Researcher: The target is a DUF3828 domain-containing protein from Sphingomonas.

Target sequence: MILFLLAAAAAQPAAETPRAFMQHLYASYRVRDYSPFDHPDRVFAPRLAAALAEDSKLANGEVGYLDGDPVCQCQDTAGMRATVVKVSQRDARNAVVEVSIGFTGDKPRKARFSLERGGSEWRIADVSSADEPSLLRAVEESNRKQRRKH

Starting minibinder sequence: MRDIYVFIQPGLPGSDRKYAVKIRDLKTGATASIAIYKDGKVELRVNEEDGLSKEEIREILEEAYEVLLKSRERNPSRRIDEALKAVAEILKEL

The predicted pose of the binder on its target:
């Protein structure tokens, strides 16, 4: 029995790196009509995905907390170029990726993405930007306030 | 002239809402939104605390329409086409 367990480990594909995850995510913007909100479970870690989903439900068609795409730090993706400028992997399951996000004719924007791995795949657990130290905390706080209004 | 920000957010998987066209006037912070449903219905939503008159809403939507036209020119997409149609439909009813 023990020998069979040792033999079974050989065929796993190589894990995607934090850098590669972010690069592939930005490459998706070349596809017409792409949004990270089309399949949030492929982009966001469970807690952040749940917080963003609740924001959308509580907003009920209004402008809730989220008024832009936190991955591109934008509303309009035309001319967007994203460059990974720093990767700090804390352990096998946790990394931080800093990205410079440029748009034609505009100043670049910086964002830091806290990534977690819940199996073989990285997901965005939180986003930090110049005016928002934690997207997760901000959205969860907004959701708590909106629930109390009902 | 207003400084208008437009974000088109897809509805959650399984939702009857197809898109939310989220509009912000960056100078005042005032917001408007158009919900586009999978059955084709569109609804205007505004934050009542902003105290916008009907004429102010019309101005915001007209500028949002121009922003969307420029965005479509740079990056054509189905969601921009649907947002343009929804804004135009709401403007007819104002």
């Amino acid at each position: 029995m023990i020998l069979f367990l040792l033999a079974a480990a050989a065929a796993q594909p190589a894990a995607e790196t934090p850098r590669a995850f972010m690069q592939h995510l930005y490459a998706s913007y070349r596809v017409r009509d792409y949004s990270p909100f089309d399949h949030p479970d492929r982009v966001f870690a469970p807690r952040l995905a749940a917080a963003l989903a609740e924001d959308s439900k509580l907003a009920n068609g209004e402008v809730g907390y989220l008024d832009g795409d936190p991955v591109c730090q934008c509303q309009d993706t035309a001319g967007m170029r994203a460059t990974v400028v720093k990767v700090s992997q804390r352990d096998a399951r946790n990394a931080v990726v800093e990205v410079s996000i440029g748009f034609t004719g505009d100043k670049p924007r910086k964002a830091r993405f806290s990534l977690e791995r819940g199996g073989s795949e990285w997901r965005i657990a939180d986003v930090s930007s110049a005016d928002e130290p934690s997207l997760l905390r901000a959205v969860e706080e907004s959701n708590r306030k909106q629930r109390r209004k009902h | 002239m207003r400084d208008i920000y437009v974000f088109i957010q897809p509805g959650l998987p399984g939702s009857d809402r197809k898109y939310a066209v989220k509009i912000r006037d960056l100078k005042t912070g005032a917001t408007a939104s158009i919900a586009i449903y999978k059955d084709g219905k569109v609804e205007l939503r505004v934050n009542e605390e902003d105290g916008l008159s009907k004429e102010e809403i019309r101005e915001i939507l007209e500028e949002a329409y121009e922003v969307l036209l420029k965005s479509r020119e740079r990056n054509p997409s189905r969601r921009i086409d649907e947002a343009l149609k929804a804004v135009a439909e709401i403007l007819k009813e104002l």

Modeller: Every structure and binding effect described here is computed rather than measured.

Researcher: The first step changes the binder's leucine 26 to arginine, in a loop position with no lasting target contact. What happens?

Modeller: Computed binding goes up sharply, and this becomes the current lead. Arg26 makes no lasting contact either, though binder Ser77 gains a hydrogen bond to target Asp33. The local contacts don't explain so large a gain.

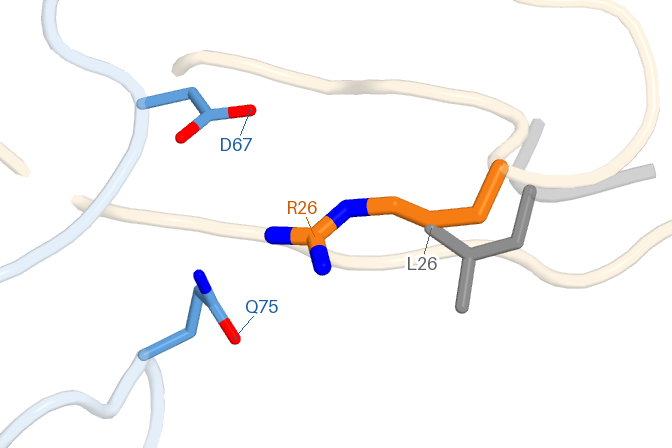
Leucine 26 to arginine, with the old side chain in gray, the new one in orange, and target Asp67 and Gln75 in blue. Each close-up shows one of several predicted models, with close polar atoms joined by dashes; a bond that most other predictions lack is treated as absent in the text.

Researcher: Binder Asn47 is another loop residue with no consistent contact. What about asparagine 47 to serine?

Modeller: The prediction is essentially unchanged, so the edit is not kept. Ser47 only grazes target Glu62, and exchanging small polar residues at this fringe seems to matter little.

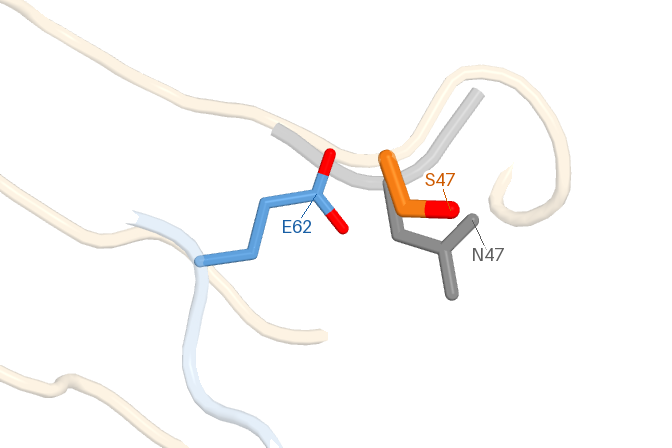
Asparagine 47 to serine, shown with target Glu62.

Researcher: Next come phenylalanine 7 to arginine and arginine 45 to serine, together. On the binder's first strand, Phe7 rests against target Phe37, Asp67, Gly68, Asp69 and Gln75. On its fourth, Arg45 hydrogen-bonds to the backbone of target Asn60 and lies along Gly61 and Glu62.

Modeller: The pair is far less likely to bind, by the model, and is dropped. No reliable bound arrangement emerges. Putting a charge in place of a packed ring could be costly, as could shortening residue 45, but this step cannot separate them.

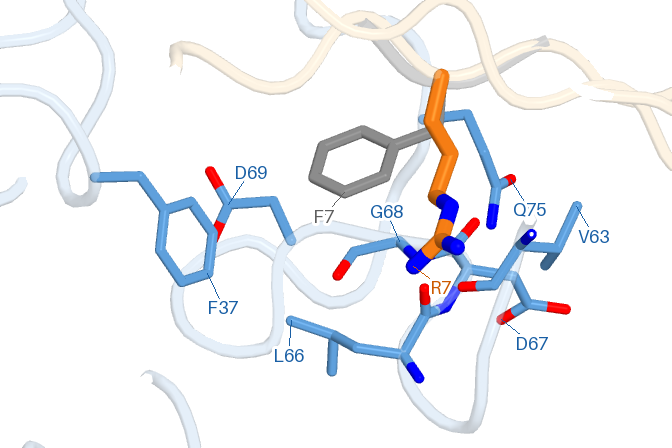
Phenylalanine 7 to arginine, overlaid on the earlier design's pose, with target residues including Phe37, Asp67, Gly68, Asp69 and Gln75.

Researcher: How does lysine 22 to arginine fare? From the binder's second strand, the lysine hydrogen-bonds to the backbones of target Val63 and Leu66 and leans on Val63.

Modeller: It brings a large predicted loss, so Lys22 stays. The variant cannot be placed on the target with confidence. Since the charge is preserved, the likely issue is shape: lysine's compact amino group may fit among backbone carbonyls where arginine's broad, flat tip cannot.

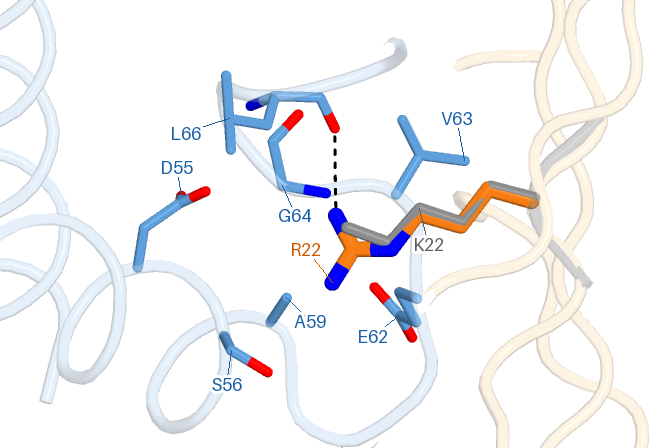
Lysine 22 to arginine, with target residues including Glu62, Val63, Gly64 and Leu66.

Researcher: In the binder's second helix, Arg79 forms a salt bridge with target Asp38, while touching and hydrogen-bonding to target Asp33. What does arginine 79 to threonine do?

Modeller: The predicted effect is negative, and the current lead stands. Thr79 still hydrogen-bonds to Asp33 through both backbone and side chain, but the packing there and the salt bridge disappear. A short, neutral residue probably serves this acidic patch less well.

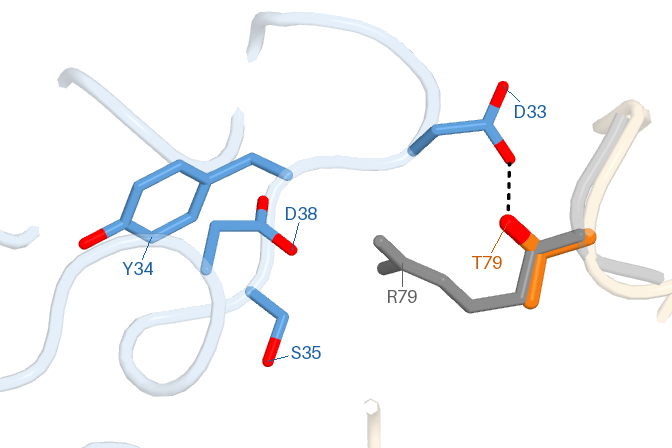
Arginine 79 to threonine, with target Asp33, Tyr34, Ser35 and Asp38.

Researcher: This step combines phenylalanine 7 to leucine with serine 77 to glutamine. The ring sits against target Phe37, Gln75 and the Asp67 to Asp69 stretch, and the loop serine hydrogen-bonds to target Asp33.

Modeller: Together they score far below the current lead, and neither is kept. There is no dependable structure of the complex to read. Leucine may lack the flat face this site suits, or glutamine may be too long for serine's place, and either or both could be responsible.

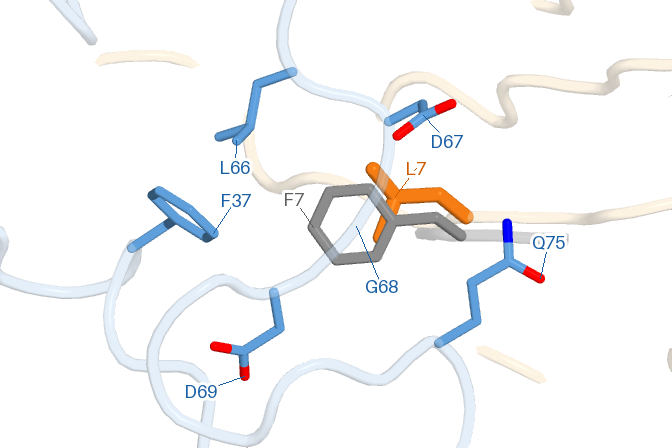
Phenylalanine 7 to leucine, with target Phe37, Leu66, Asp67, Gly68, Asp69 and Gln75.

Researcher: What about phenylalanine 7 to histidine alone, starting from those same ring contacts?

Modeller: Computed binding goes down steeply, so Phe7 remains. The binder's placement again becomes uncertain, and this time position 7 alone is responsible. Histidine is flat but smaller and more polar, which suggests that the site needs a larger, more hydrophobic ring.

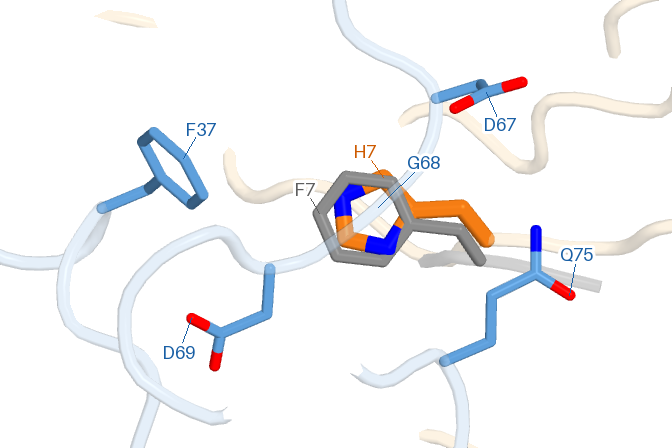
Phenylalanine 7 to histidine, with target Phe37, Asp67, Gly68, Asp69 and Gln75.

Researcher: Its neighbor on the strand, binder Val6, only brushes target Gln75. How does valine 6 to isoleucine compare?

Modeller: It is a predicted loss and is set aside. The backbone of Ile6 gains a hydrogen bond to Gln75, but binder Phe7 trades its contact with Gln75 for target Leu66. Binder Ser71 and Ser77 also lose their hydrogen bonds to target Asp76 and Asp33, respectively. The extra bulk may shift how the binder sits.

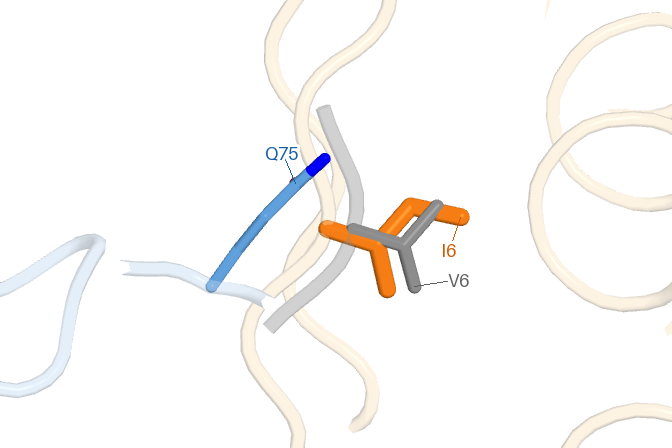
Valine 6 to isoleucine, shown with target Gln75.

Researcher: Now take arginine 45 to glutamine. The arginine bonds to the backbone of target Asn60 and lies against Gly61 and Glu62.

Modeller: The predicted effect is strongly negative, and Arg45 is retained. Gln45 keeps all those contacts, although binder Arg17 loses its touch on target Gly61. That hardly explains the size of the drop. One possibility is that positive charge near target Glu62 matters even without a salt bridge.

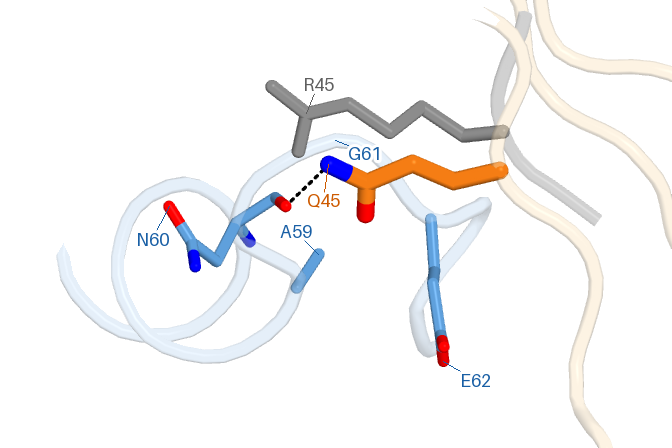
Arginine 45 to glutamine, with target Ala59, Asn60, Gly61 and Glu62.

Researcher: Binder Pro76, in a loop, makes only glancing contact with target Arg32. What follows from proline 76 to alanine?

Modeller: It scores about level with the current lead, which stays as it is. Ala76 meets Arg32 just as lightly, so the loop apparently does not depend on proline's rigidity.

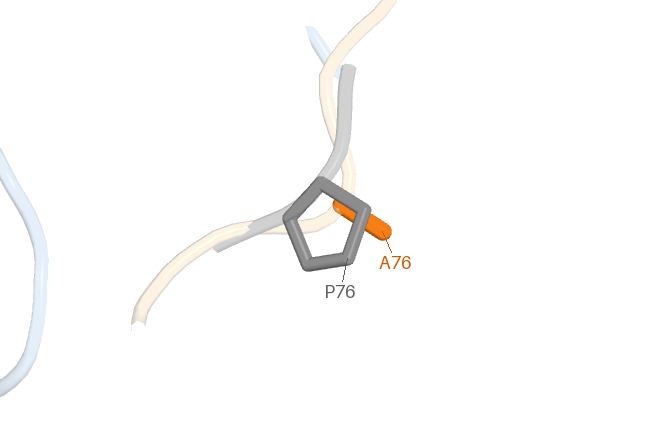
Proline 76 to alanine, with no target residue near enough to be drawn.

Researcher: And serine 77 to arginine, replacing the loop residue that hydrogen-bonds to target Asp33?

Modeller: By the model, that variant is much less likely to bind, so Ser77 stays. Arg77 rests on Asp33 and hydrogen-bonds to target Thr77 and the backbones of target Tyr29 and Val31. However, the backbone of binder Arg79 loses its hydrogen bond to Asp33. Fitting in the long side chain may disturb an arrangement worth more than the added contacts.

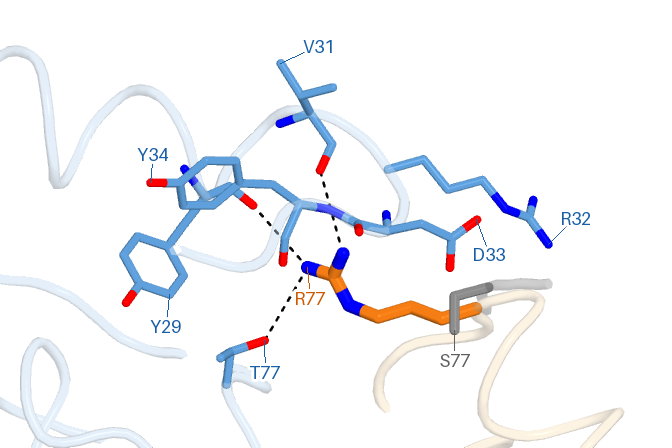
Serine 77 to arginine, with target Tyr29, Val31, Arg32, Asp33, Tyr34 and Thr77.

Researcher: Back at the binder residue that holds target Asp33 and pairs with Asp38, what does arginine 79 to tyrosine give?

Modeller: A large predicted loss, and it is not carried forward. Tyr79 contacts target Asp33 and Ser35, and hydrogen-bonds to Asp38 and the Asp33 backbone. Elsewhere, binder Phe7 leaves target Gln75, and binder Ser77 loses its bond to Asp33. Like threonine, tyrosine gives up the salt bridge, suggesting that neutral hydrogen bonds are a poor substitute here.

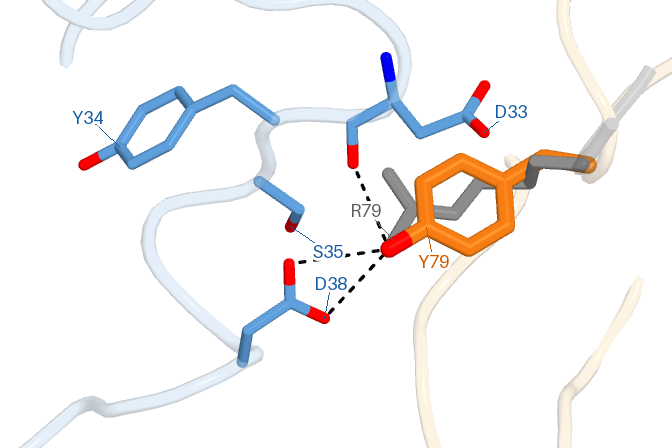
Arginine 79 to tyrosine, with target Asp33, Tyr34, Ser35 and Asp38.

Researcher: Binder Leu12 reaches from a loop to Ala53, Ser56 and Lys57 on a target helix. What about leucine 12 to arginine?

Modeller: Computed binding goes down, and leucine is kept. Arg12 touches the same residues, so the contacts alone give no reason. Plausibly, leucine better suits the nonpolar parts of this patch, while arginine brings a like charge toward Lys57.

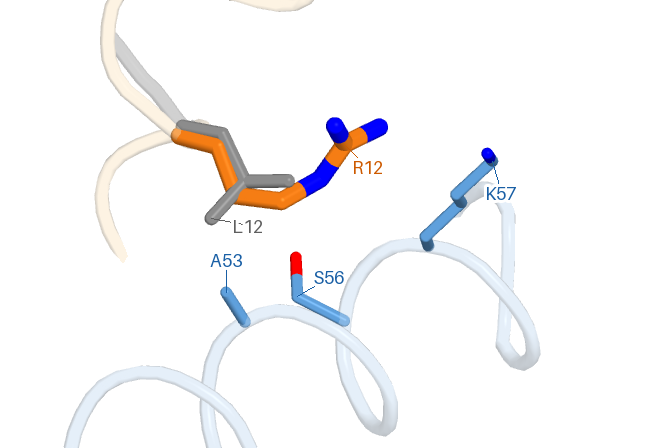
Leucine 12 to arginine, with target Ala53, Ser56 and Lys57.

Researcher: What happens with lysine 22 to valine, where the lysine bonds to the backbones of target Val63 and Leu66?

Modeller: It scores far below the current lead and is discarded. No trustworthy binding geometry is predicted. Valine's side chain can donate no hydrogen bonds, and together with the arginine result, this points to a need for lysine's particular reach and tip.

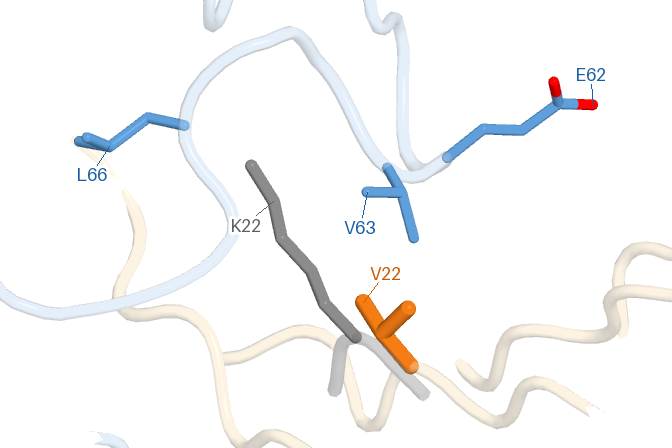
Lysine 22 to valine, with target Glu62, Val63 and Leu66.

Researcher: Next are phenylalanine 7 to tyrosine and arginine 78 to glutamine. Binder Phe7 meets target Phe37, Gln75 and Asp67 to Asp69. Arg78, in the binder's second helix, bonds through its backbone to target Asp33 and sits near the like charge of target Arg32.

Modeller: The predicted effect is neutral, so neither is adopted. Tyr7 keeps the ring's contacts except Phe37, while Gln78 keeps the backbone bond and removes the like charge. Both edits may be harmless, or a loss and a gain may cancel.

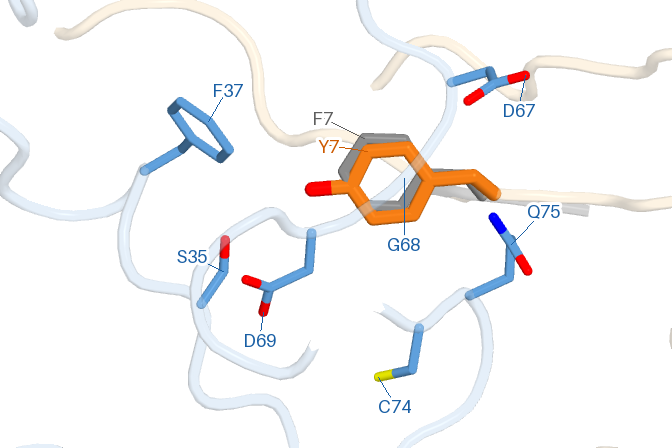
Phenylalanine 7 to tyrosine, with target residues including Phe37, Asp67, Gly68, Asp69 and Gln75.

Researcher: Another step pairs tyrosine 5 to arginine with arginine 78 to leucine. Tyr5, on the binder's first strand, lies against target Gln75, and Arg78 still bonds to target Asp33 beside Arg32.

Modeller: This is a predicted gain, and both edits join Arg26 in the current lead. Arg5 keeps the Gln75 contact, and Leu78 keeps the backbone bond. Relief of repulsion with Arg32 may help, as may a new positive charge near an acidic target loop. Neither edit is isolated, and removing the charge at 78 gave no net gain in the previous pair.

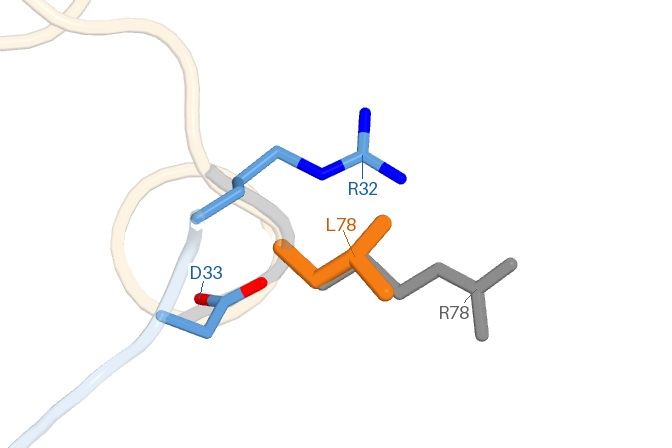
Arginine 78 to leucine, with target Arg32 and Asp33.

Researcher: On the binder's second strand, Ala20 scarcely reaches target Gly61. What does alanine 20 to tyrosine do?

Modeller: The variant scores above the current lead and replaces it. Tyr20 settles against Gly61, which binder Arg17 no longer touches, and binder Pro13 gains contact with target Pro40. Glycine leaves its backbone exposed, and a broad ring probably covers that surface better than a methyl group.

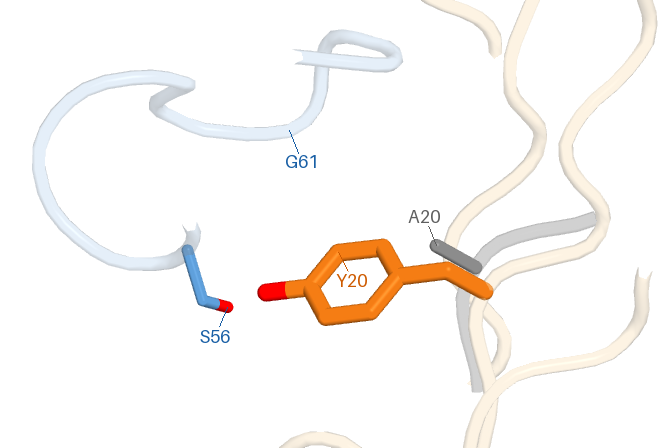
Alanine 20 to tyrosine, with target Ser56 and Gly61.

Researcher: Which design is best overall?

Modeller: The one combining tyrosine 5 to arginine, alanine 20 to tyrosine, leucine 26 to arginine and arginine 78 to leucine. It is far more likely to bind than the start, by the model, and its interface is confidently predicted.

Final sequence: MRDIRVFIQPGLPGSDRKYYVKIRDRKTGATASIAIYKDGKVELRVNEEDGLSKEEIREILEEAYEVLLKSRERNPSLRIDEALKAVAEILKEL

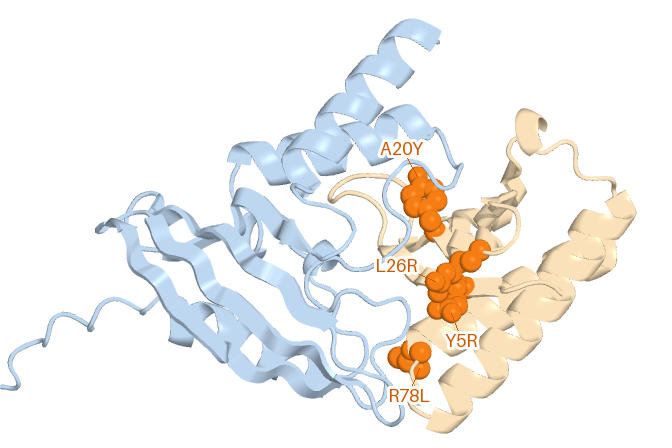
The whole final complex, with the target in pale blue, the binder in pale orange, and side chains that differ from the start as orange spheres.

Researcher: So what does this target want from a binder?

Modeller: The predictions favor a six-membered aromatic ring at binder position 7, against target Phe37 and the loop around Gly68. Phenylalanine serves, and tyrosine appears tolerated, though only seen in a pair. They favor lysine specifically at 22, for the backbones of target Val63 and Leu66, and arginine at both 45, beside target Glu62, and 79, paired with target Asp38. A small hydrogen-bonding serine at 77 suits target Asp33, leucine at 12 suits the target helix around Ala53, and tyrosine at 20 covers target Gly61. Binder Arg5 and Leu78 are favored as a pair, and Arg26 for reasons the contacts leave open.

The predictions argue against histidine at 7, replacing the lysine at 22, neutralizing 45 or 79, adding bulk at 6 or 77, and placing arginine at 12 near target Lys57. Added contacts do not ensure a predicted gain, especially when they cost the existing bonds to target Asp33 and Asp38.